# Side-chain requirements at an antibody interface with ribosomal protein bS20

The target was bacterial small ribosomal subunit protein bS20: MPHIPVHPSAEKRHRQSEKRYAHNHAIKSRAHTAVKQALEAIGGTDRAAAELAMREAEKVLSKAASKGTIPRNTVSRRISRIAIRFHKAHGAAEA

The starting design was an antibody Fv, with residues numbered sequentially along each chain: VH: EVQLLESGGGLVQPGGSLRLSCAASGFTFSLHSMSWVRQAPGKGLELVSDIGPKGVGDATYYSDSVKDRFTISRDDSKNTLYLQMNSLRAEDTAVYYCTVNRFLVIAYWGQGTLVTVSS VL: DIQLTQSPSSLSASVGDRVTITCRASQSIDDDGVNNLHWYQQKPGKAPKLLIYRVPYLQSGVPSRFSGSGSGTDFTLTISSLQPEDFATYYCQHRTLSSSTFGGGTKVEIK

A model of the two together, with the target as the first chain:
Amino acid sequence: MPHIPVHPSAEKRHRQSEKRYAHNHAIKSRAHTAVKQALEAIGGTDRAAAELAMREAEKVLSKAASKGTIPRNTVSRRISRIAIRFHKAHGAAEA
Amino acid sequence: EVQLLESGGGLVQPGGSLRLSCAASGFTFSLHSMSWVRQAPGKGLELVSDIGPKGVGDATYYSDSVKDRFTISRDDSKNTLYLQMNSLRAEDTAVYYCTVNRFLVIAYWGQGTLVTVSS
Amino acid sequence: DIQLTQSPSSLSASVGDRVTITCRASQSIDDDGVNNLHWYQQKPGKAPKLLIYRVPYLQSGVPSRFSGSGSGTDFTLTISSLQPEDFATYYCQHRTLSSSTFGGGTKVEIK
Repeated sequence: MPHIPVHPSAEKRHRQSEKRYAHNHAIKSRAHTAVKQALEAIGGTDRAAAELAMREAEKVLSKAASKGTIPRNTVSRRISRIAIRFHKAHGAAEA
Repeated sequence: EVQLLESGGGLVQPGGSLRLSCAASGFTFSLHSMSWVRQAPGKGLELVSDIGPKGVGDATYYSDSVKDRFTISRDDSKNTLYLQMNSLRAEDTAVYYCTVNRFLVIAYWGQGTLVTVSS
Repeated sequence: DIQLTQSPSSLSASVGDRVTITCRASQSIDDDGVNNLHWYQQKPGKAPKLLIYRVPYLQSGVPSRFSGSGSGTDFTLTISSLQPEDFATYYCQHRTLSSSTFGGGTKVEIK
């Protein structure tokens, strides 16, 4: 079957859309991993490791909110739930 | 021990400018969003501006009362938060507090620096 | 925009009294069982300090005579037995990534 050439401008727009999708997926994936790591650390006995992991999750989630990749209200809720879980497991967080 | 030390306040005429600084220590500065909160004499608290942690970097909020006149910034290499205040007005007279946020809560407050705007 | 109304604006009380301060939000701030409402204490000439975050959780180092309760639109700070160091102004705050509002404050004075 003969290959019909794609119009150059349509091909360029497609490539740019694929790059944007991959970037957003990477941000969401990093946020998911950071939340998972924070919850796992909170479930352990090392309070300092849990605190660090929780703060890293906050930073990654905040970046996702700033980029518009995860809605701000969803990020706020996830940060709040992690903070409360830490408090229940380890007491009040220190700075 | 968390420490937040504001400086740069003083007496200034309306229309003038000041730059506030906040030297921070005792925590990992780059992981935290930071804010300026002000309190006019005998009045309550008002959030002036927010800035995200390192990597997010941009201001995330300005009060309508200061928008386009004030600029929040941070220098993570110096663990320092800044507030550039231009076109100052009498109603900007307040104690300005540097604050560090943790999990979307103001966890620690500096001592404040007084800005007085009067003729 | 969420507005927070504190009441009373001021009160006088004696050492040992039970003190109750309210904070009412113009719309519900409950987020799936999480209260994004915080309480701060400010003594004259001093910076505020965090007492309670995400009602009802106490900040580290805060005496247990302080407690927070409530949900939805109505929140309460209670001091079970007022001490001399508790005479201060108390502020509530709603805070999310999208919103930050302080209440007008409640001044607790010695009777």

The site was a largely helical surface rich in arginine and lysine, together with the target's C-terminal tail. In the starting complex, CDR-H1 and CDR-H2 lay along the target from Arg55 to Lys63, while CDR-H3 reached target Met54, Glu58, Ser76, Ile79 and the tail. The light chain covered the target from Arg72 to Lys88. All structures and outcomes described here were computed, and none was measured in an experiment. Each variant was made from, and compared with, the best design so far, termed the current lead.

## The light-chain loops and CDR-H1

Light-chain Tyr57Ile reduced predicted binding. In CDR-L2, the tyrosine had rested against target Ile84, His87 and Lys88, whereas isoleucine retained only His87. Nearby, the framework residue light-chain Tyr53 lost its hydrogen bond and packing with target His87. The shorter, β-branched side chain apparently covered this part of the helix less well and unsettled a neighbouring contact.

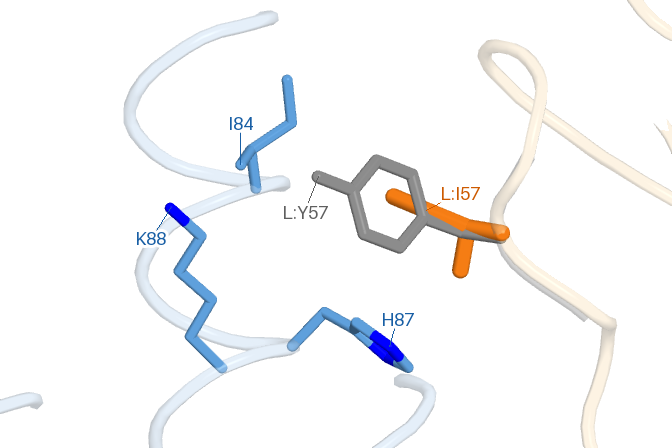
Light-chain Tyr57Ile beside target Ile84, His87 and Lys88, with the old side chain in gray, the new one in orange and target residues in blue. The close-ups each come from a single predicted structure, whose polar contacts are dashed; only those that persist from model to model count as bonds in the text.

A variant combining heavy-chain Leu31Ile with light-chain Ser98Lys ranked lower than the starting design. The CDR-H1 leucine had grazed target Arg55, Glu56 and Lys59, and isoleucine grazed only Arg55. In CDR-L3, serine's hydrogen bond to target Asn73 gave way to a lysine lying against target Arg72, a potentially unfavourable pairing of positive side chains. Heavy-chain contacts with target Arg55 and Lys59 were also lost, and the cost could not be assigned to either mutation alone.

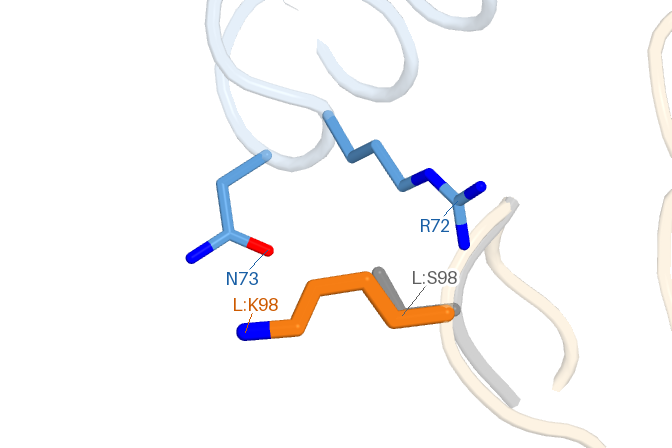
Light-chain Ser98Lys with target Arg72 and Asn73.

With heavy-chain Ser30Ala, predicted binding was essentially unchanged. Neither side chain made a persistent contact from this CDR-H1 position. Heavy-chain Pro53 and Lys54 lost their contacts with target Lys59, and heavy-chain Arg102 no longer lay against target Glu94, which suggested that these interactions contributed little. The mutation was not kept.

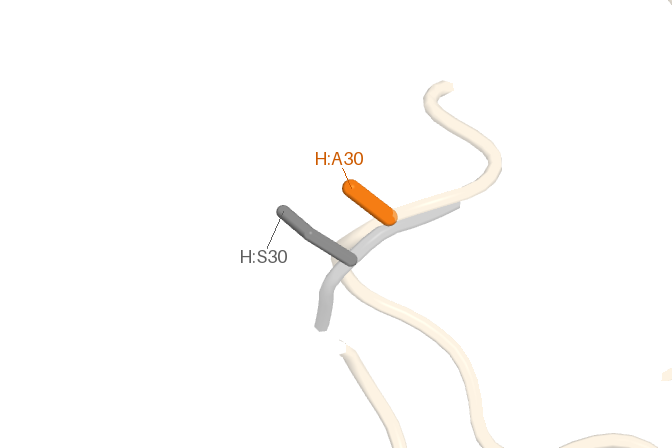
Heavy-chain Ser30Ala, with no target residue near enough to be drawn.

Computed binding went down with light-chain Asp31Tyr. The CDR-L1 aspartate had both packed against target Arg77 and formed a salt bridge with it. Tyrosine preserved the packing but could not supply the charge. Elsewhere, heavy-chain Val56 gained contact with target Lys59 and heavy-chain His32 lost contact with target Arg55, but the missing salt bridge was the most direct explanation.

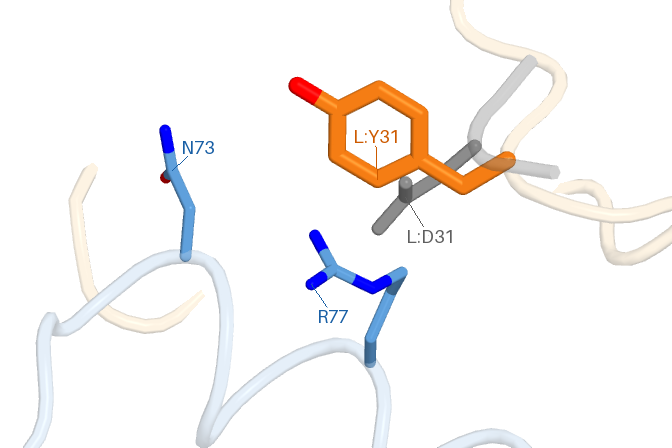
Light-chain Asp31Tyr with target Asn73 and Arg77.

## CDR-H3, CDR-H2 and their surroundings

Heavy-chain Leu104Asp together with light-chain Ser60Tyr was expected to give a far weaker binder. The CDR-H3 leucine had sat against target Ser76 and Ile79, and the CDR-L2 serine had hydrogen-bonded to target Glu94. The variant could not be placed reliably on the target, so its contacts were unknown. Putting a carboxylate against an isoleucine would plausibly be costly, although the much larger residue at light-chain position 60 may also have contributed.

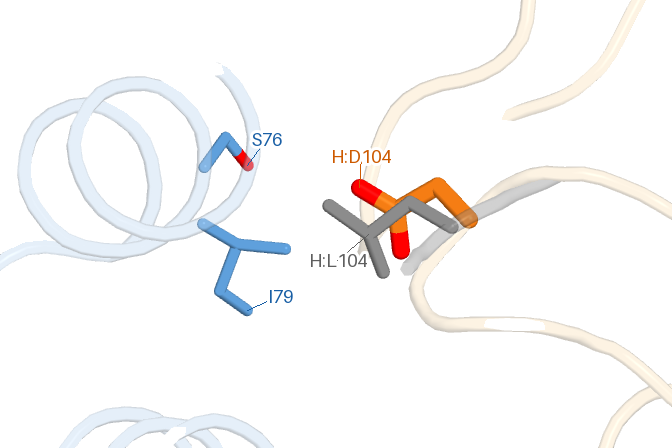
Heavy-chain Leu104Asp, laid onto the earlier design's pose, with target Ser76 and Ile79.

Heavy-chain Pro53Gln improved predicted binding. Proline had pressed against target Lys59, while glutamine made only glancing contact with target Glu58, Lys59 and Ser62. Further along CDR-H2, heavy-chain Val56 gained a backbone hydrogen bond to target Ser66. Since glutamine itself engaged so lightly, the benefit may have come from releasing proline's constraint on the backbone and letting the loop settle differently. This variant became the current lead.

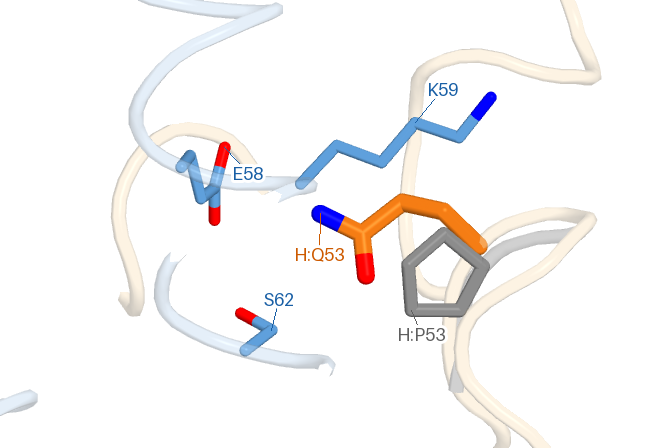
Heavy-chain Pro53Gln with target Glu58, Lys59 and Ser62.

Pairing heavy-chain Leu104Ser with light-chain Leu58Thr reduced predicted binding. Serine only brushed target Glu58 and Ile79, giving up leucine's packing against Ser76 and Ile79. At light-chain position 58 in CDR-L2, both residues remained at the fringe of target His87 and Ala92. CDR-L3 rearranged its contacts around target Arg72 and Ser76, and the hydrogen bond to target Ser66 disappeared. Both variants with a polar residue at heavy-chain position 104 had thus fared poorly, consistent with a need for hydrophobic bulk, though each carried a second mutation.

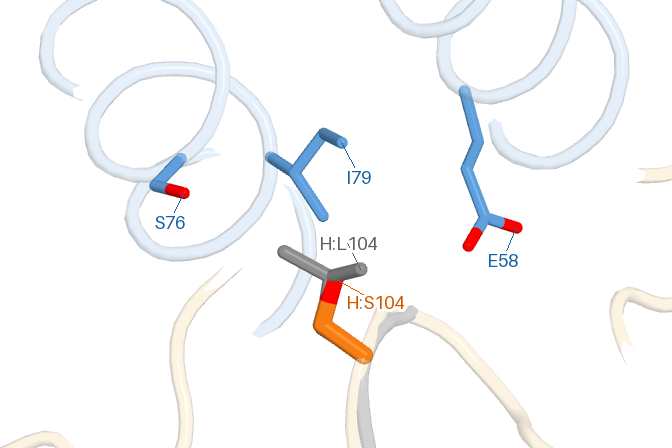
Heavy-chain Leu104Ser with target Glu58, Ser76 and Ile79.

The heavy-chain Ile106Pro variant ranked about level with the current lead and was not adopted. This CDR-H3 position had no lasting contact with the target before or after the mutation. The backbone hydrogen bond from heavy-chain Val56 to target Ser66 was lost without evident penalty, so that bond alone was unlikely to explain the benefit of Pro53Gln.

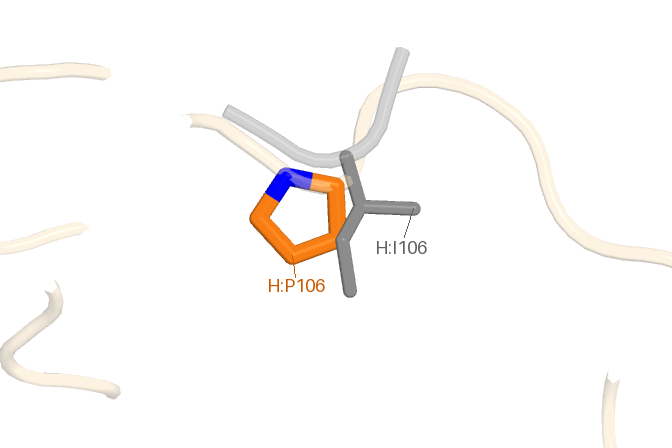
Heavy-chain Ile106Pro, with no target residue close enough to appear.

Computed binding fell when heavy-chain Tyr108Phe was combined with light-chain Val34Trp. In CDR-H3, phenylalanine lay against target Ala95 as tyrosine had. In CDR-L1, tryptophan extended valine's contact with target Ile84 to include Ser80 and Arg81. The contacts did not explain the decline; an awkward fit for the indole and the loss of the tyrosine hydroxyl were both possible causes.

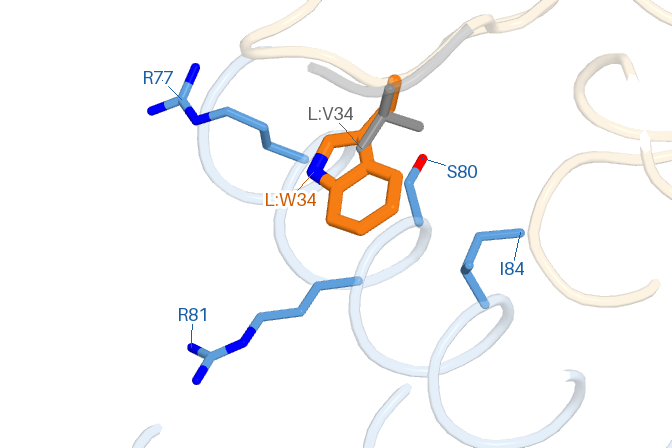
Light-chain Val34Trp with target Arg77, Ser80, Arg81 and Ile84.

Heavy-chain Val56Pro was expected to be a weaker binder than the current lead. Valine had packed against target Ser62 and hydrogen-bonded through its backbone to Ser66, whereas proline merely skimmed target Lys63. Proline lacks an amide hydrogen and restricts backbone geometry, either of which could have disturbed CDR-H2. More distant interactions also went, including the hydrogen bond from heavy-chain Arg102 to the backbone of target Glu94 and the contact of light-chain Tyr57 with target Lys88.

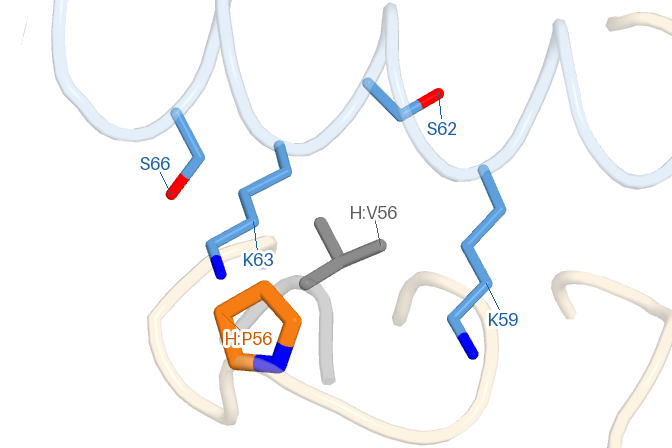
Heavy-chain Val56Pro with target Lys59, Ser62, Lys63 and Ser66.

## Contacts along the target's basic helices

Light-chain Asp32Ser left predicted binding unchanged. In the current lead, this CDR-L1 aspartate lay against target Arg77 and engaged target Arg81 through a salt bridge and a backbone hydrogen bond. Serine kept only the hydrogen bond. The charge therefore seemed more dispensable than that of neighbouring light-chain Asp31, perhaps because an exposed ion pair can gain little over hydration. Aspartate was retained.

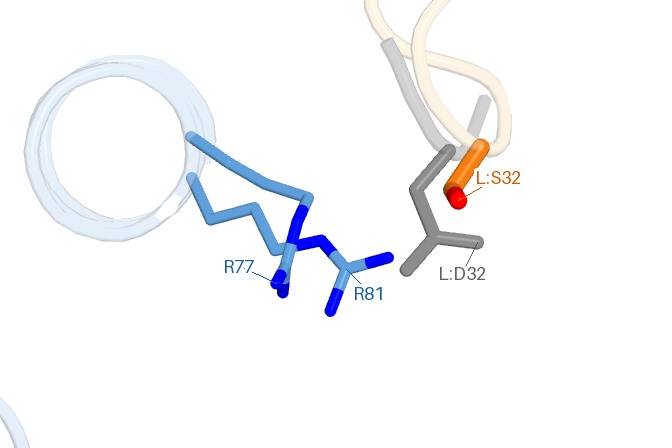
Light-chain Asp32Ser with target Arg77 and Arg81.

The double mutation heavy-chain Gln53Ile and Val56Ile ranked lower. Isoleucine at position 53 replaced glutamine's light contacts with packing against target Lys59. Isoleucine at position 56 kept the backbone hydrogen bond to target Ser66 but moved from Ser62 to Lys59 and Lys63, and light-chain Val34 gained contact with target Arg81. The added packing brought no benefit, possibly because greater hydrophobic bulk suited this polar surface poorly, but the two mutations were not separated.

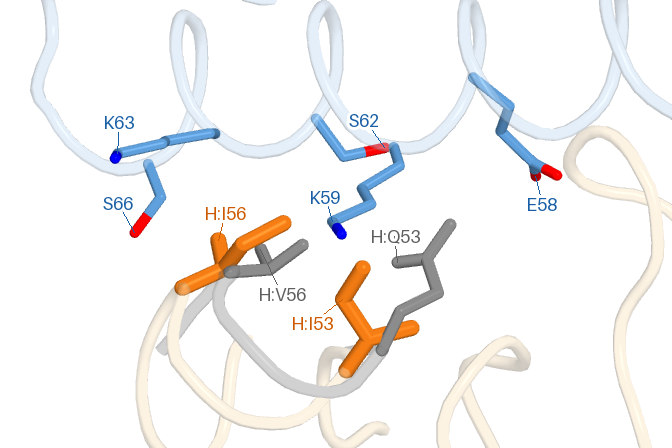
Heavy-chain Gln53Ile and Val56Ile with target Glu58, Lys59, Ser62, Lys63 and Ser66.

Light-chain Tyr57Gly with light-chain Ser98Leu lowered computed binding. Glycine left only a faint contact with target His87, where tyrosine had covered Ile84, His87 and Lys88. Leucine lay against target Arg72 and Asn73 but could not reproduce serine's hydrogen bond to Asn73. Although light-chain Leu97 gained packing with target Ser76, each mutation had removed an interaction, and either could have accounted for the result.

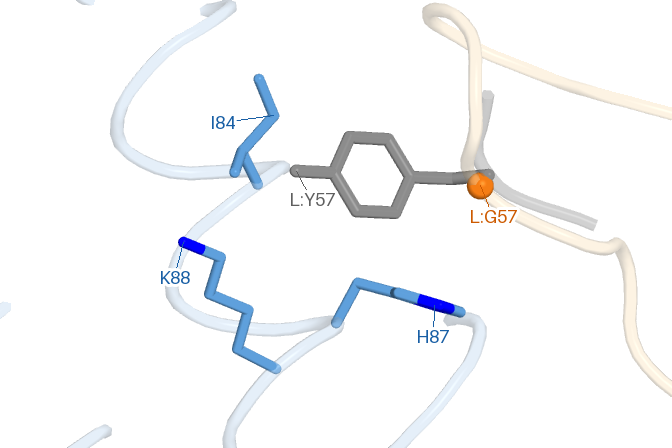
Light-chain Tyr57Gly with target Ile84, His87 and Lys88.

Heavy-chain Leu31His combined with light-chain Tyr57Leu raised computed binding. Histidine lay against target Arg55, as leucine had in the current lead, offering a polar ring to the guanidinium group. Leucine at light-chain position 57 gave up target Lys88 but held both Ile84 and His87, and heavy-chain Val56 gained contact with target Lys59. Unlike isoleucine at position 57, leucine left the hydrogen bond between light-chain Tyr53 and target His87 intact, which suggested that branching further from the backbone fitted this spot better. Neither mutation was tested alone, and both were carried forward in the new current lead.

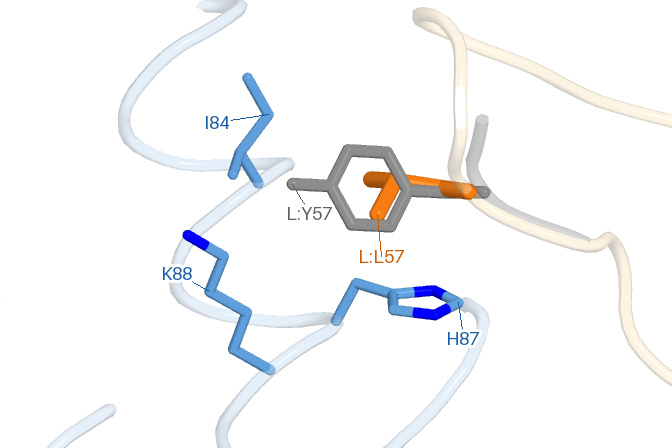
Light-chain Tyr57Leu with target Ile84, His87 and Lys88.

## The target's tail and the heavy-chain periphery

Predicted binding held steady with heavy-chain Lys54Glu and Arg102Tyr together. Position 54 in CDR-H2 only grazed target Lys59 with either charge. The CDR-H3 arginine had formed a salt bridge with target Glu51, hydrogen-bonded to the backbone of Glu94 and rested on Ala95, while tyrosine contacted Ala93 instead. Heavy-chain Phe103 also lost its backbone hydrogen bond to target Glu58. The contacts did not reveal why these losses were tolerated, and the pair was not kept.

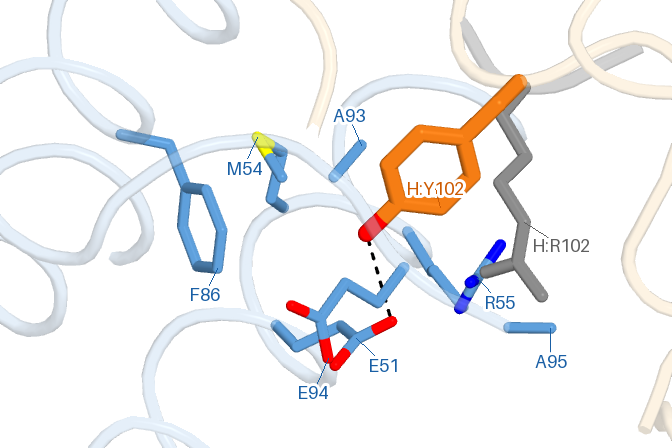
Heavy-chain Arg102Tyr with target Glu51, Met54, Arg55, Phe86 and the tail residues Ala93 to Ala95.

On its own, heavy-chain Lys54Glu also ranked level with the current lead. Glutamate, like lysine, was probably too loosely associated with target Lys59 for its charge to matter. This made it unlikely that the glutamate had concealed a large penalty from Arg102Tyr in the preceding variant.

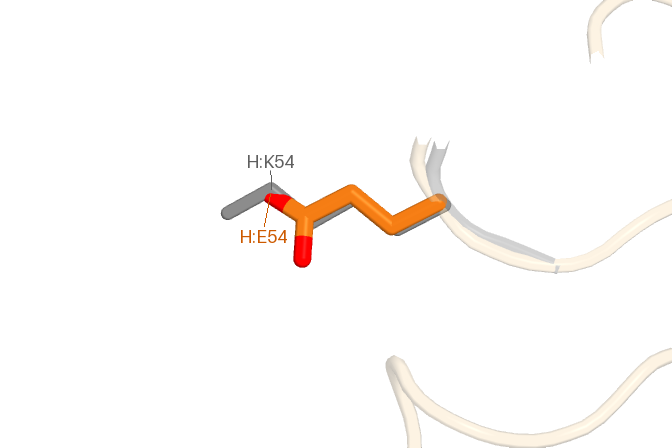
Heavy-chain Lys54Glu, with no target residue within drawing distance.

Heavy-chain Gly57Glu made no appreciable difference to computed binding. Neither residue at this CDR-H2 position engaged the target consistently. An extra negative charge without a partner apparently offered little, even against so basic a protein.

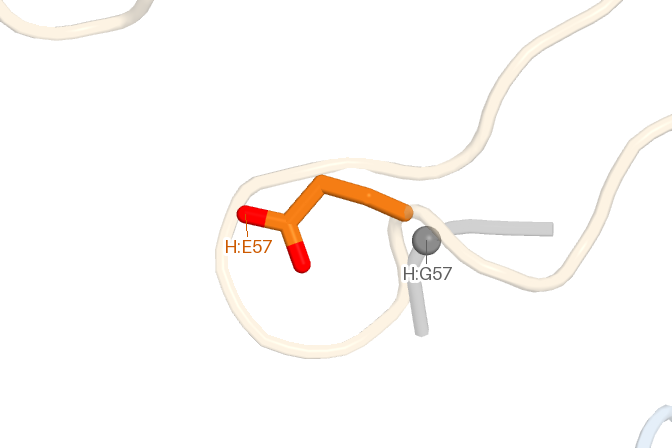
Heavy-chain Gly57Glu, with no target residue near enough to be shown.

Heavy-chain Ser33Ala was expected to bind about as well as the current lead. Neither serine nor alanine held a contact with the target from this CDR-H1 position, so the hydroxyl appeared unimportant. The current lead was left as it was.

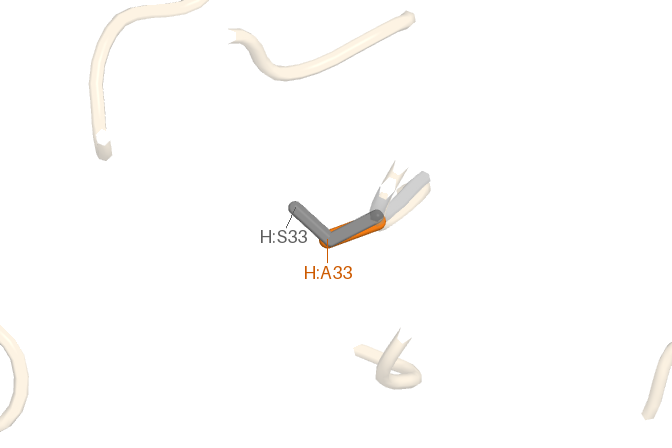
Heavy-chain Ser33Ala, with no target residue close enough to be included.

## The resulting design and the preferences of the site

The best design carried heavy-chain Leu31His, heavy-chain Pro53Gln and light-chain Tyr57Leu. It ranked far higher than the starting design, and its interface was predicted with confidence.

Its sequence was: VH: EVQLLESGGGLVQPGGSLRLSCAASGFTFSHHSMSWVRQAPGKGLELVSDIGQKGVGDATYYSDSVKDRFTISRDDSKNTLYLQMNSLRAEDTAVYYCTVNRFLVIAYWGQGTLVTVSS VL: DIQLTQSPSSLSASVGDRVTITCRASQSIDDDGVNNLHWYQQKPGKAPKLLIYRVPLLQSGVPSRFSGSGSGTDFTLTISSLQPEDFATYYCQHRTLSSSTFGGGTKVEIK

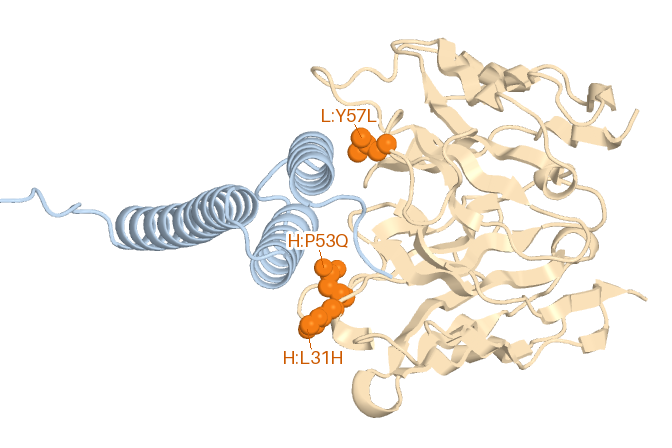
The whole final complex, with the target in pale blue, the binder in pale orange and side chains that differ from the start as orange spheres.

The predictions favoured a hydrophobic centre flanked by well-placed polar contacts. Heavy-chain Phe103 covered target Met54, Arg55, Glu58 and Ile79, and heavy-chain Leu104 covered target Ser76 and Ile79. On the light chain, Asn36 and Arg54 hydrogen-bonded to target Ser80, Tyr53 did so to target His87, and Leu97 lay against target Arg72 and Val75. Of these binder positions, only heavy-chain 104 was varied, so the importance of the others was inferred from structure alone.

Single mutations supported an acidic residue at light-chain position 31 opposite target Arg77, glutamine over proline at heavy-chain position 53, and valine over proline at heavy-chain position 56. Paired mutations pointed less firmly to leucine at light-chain position 57 against target Ile84 and His87, histidine at heavy-chain position 31 beside target Arg55, and a small hydrogen-bonding residue at light-chain position 98 for target Asn73. Light-chain position 32 and heavy-chain positions 30, 33, 54, 57, 102 and 106 tolerated the substitutions tried.

The predictions argued against isoleucine at light-chain position 57 and, with the uncertainty of paired mutations, against glycine there, polar residues at heavy-chain position 104, and extra bulk at light-chain position 34 or in CDR-H2. Overall, they favoured side chains matched in shape and charge to a particular target partner over simply adding contact area or negative charge.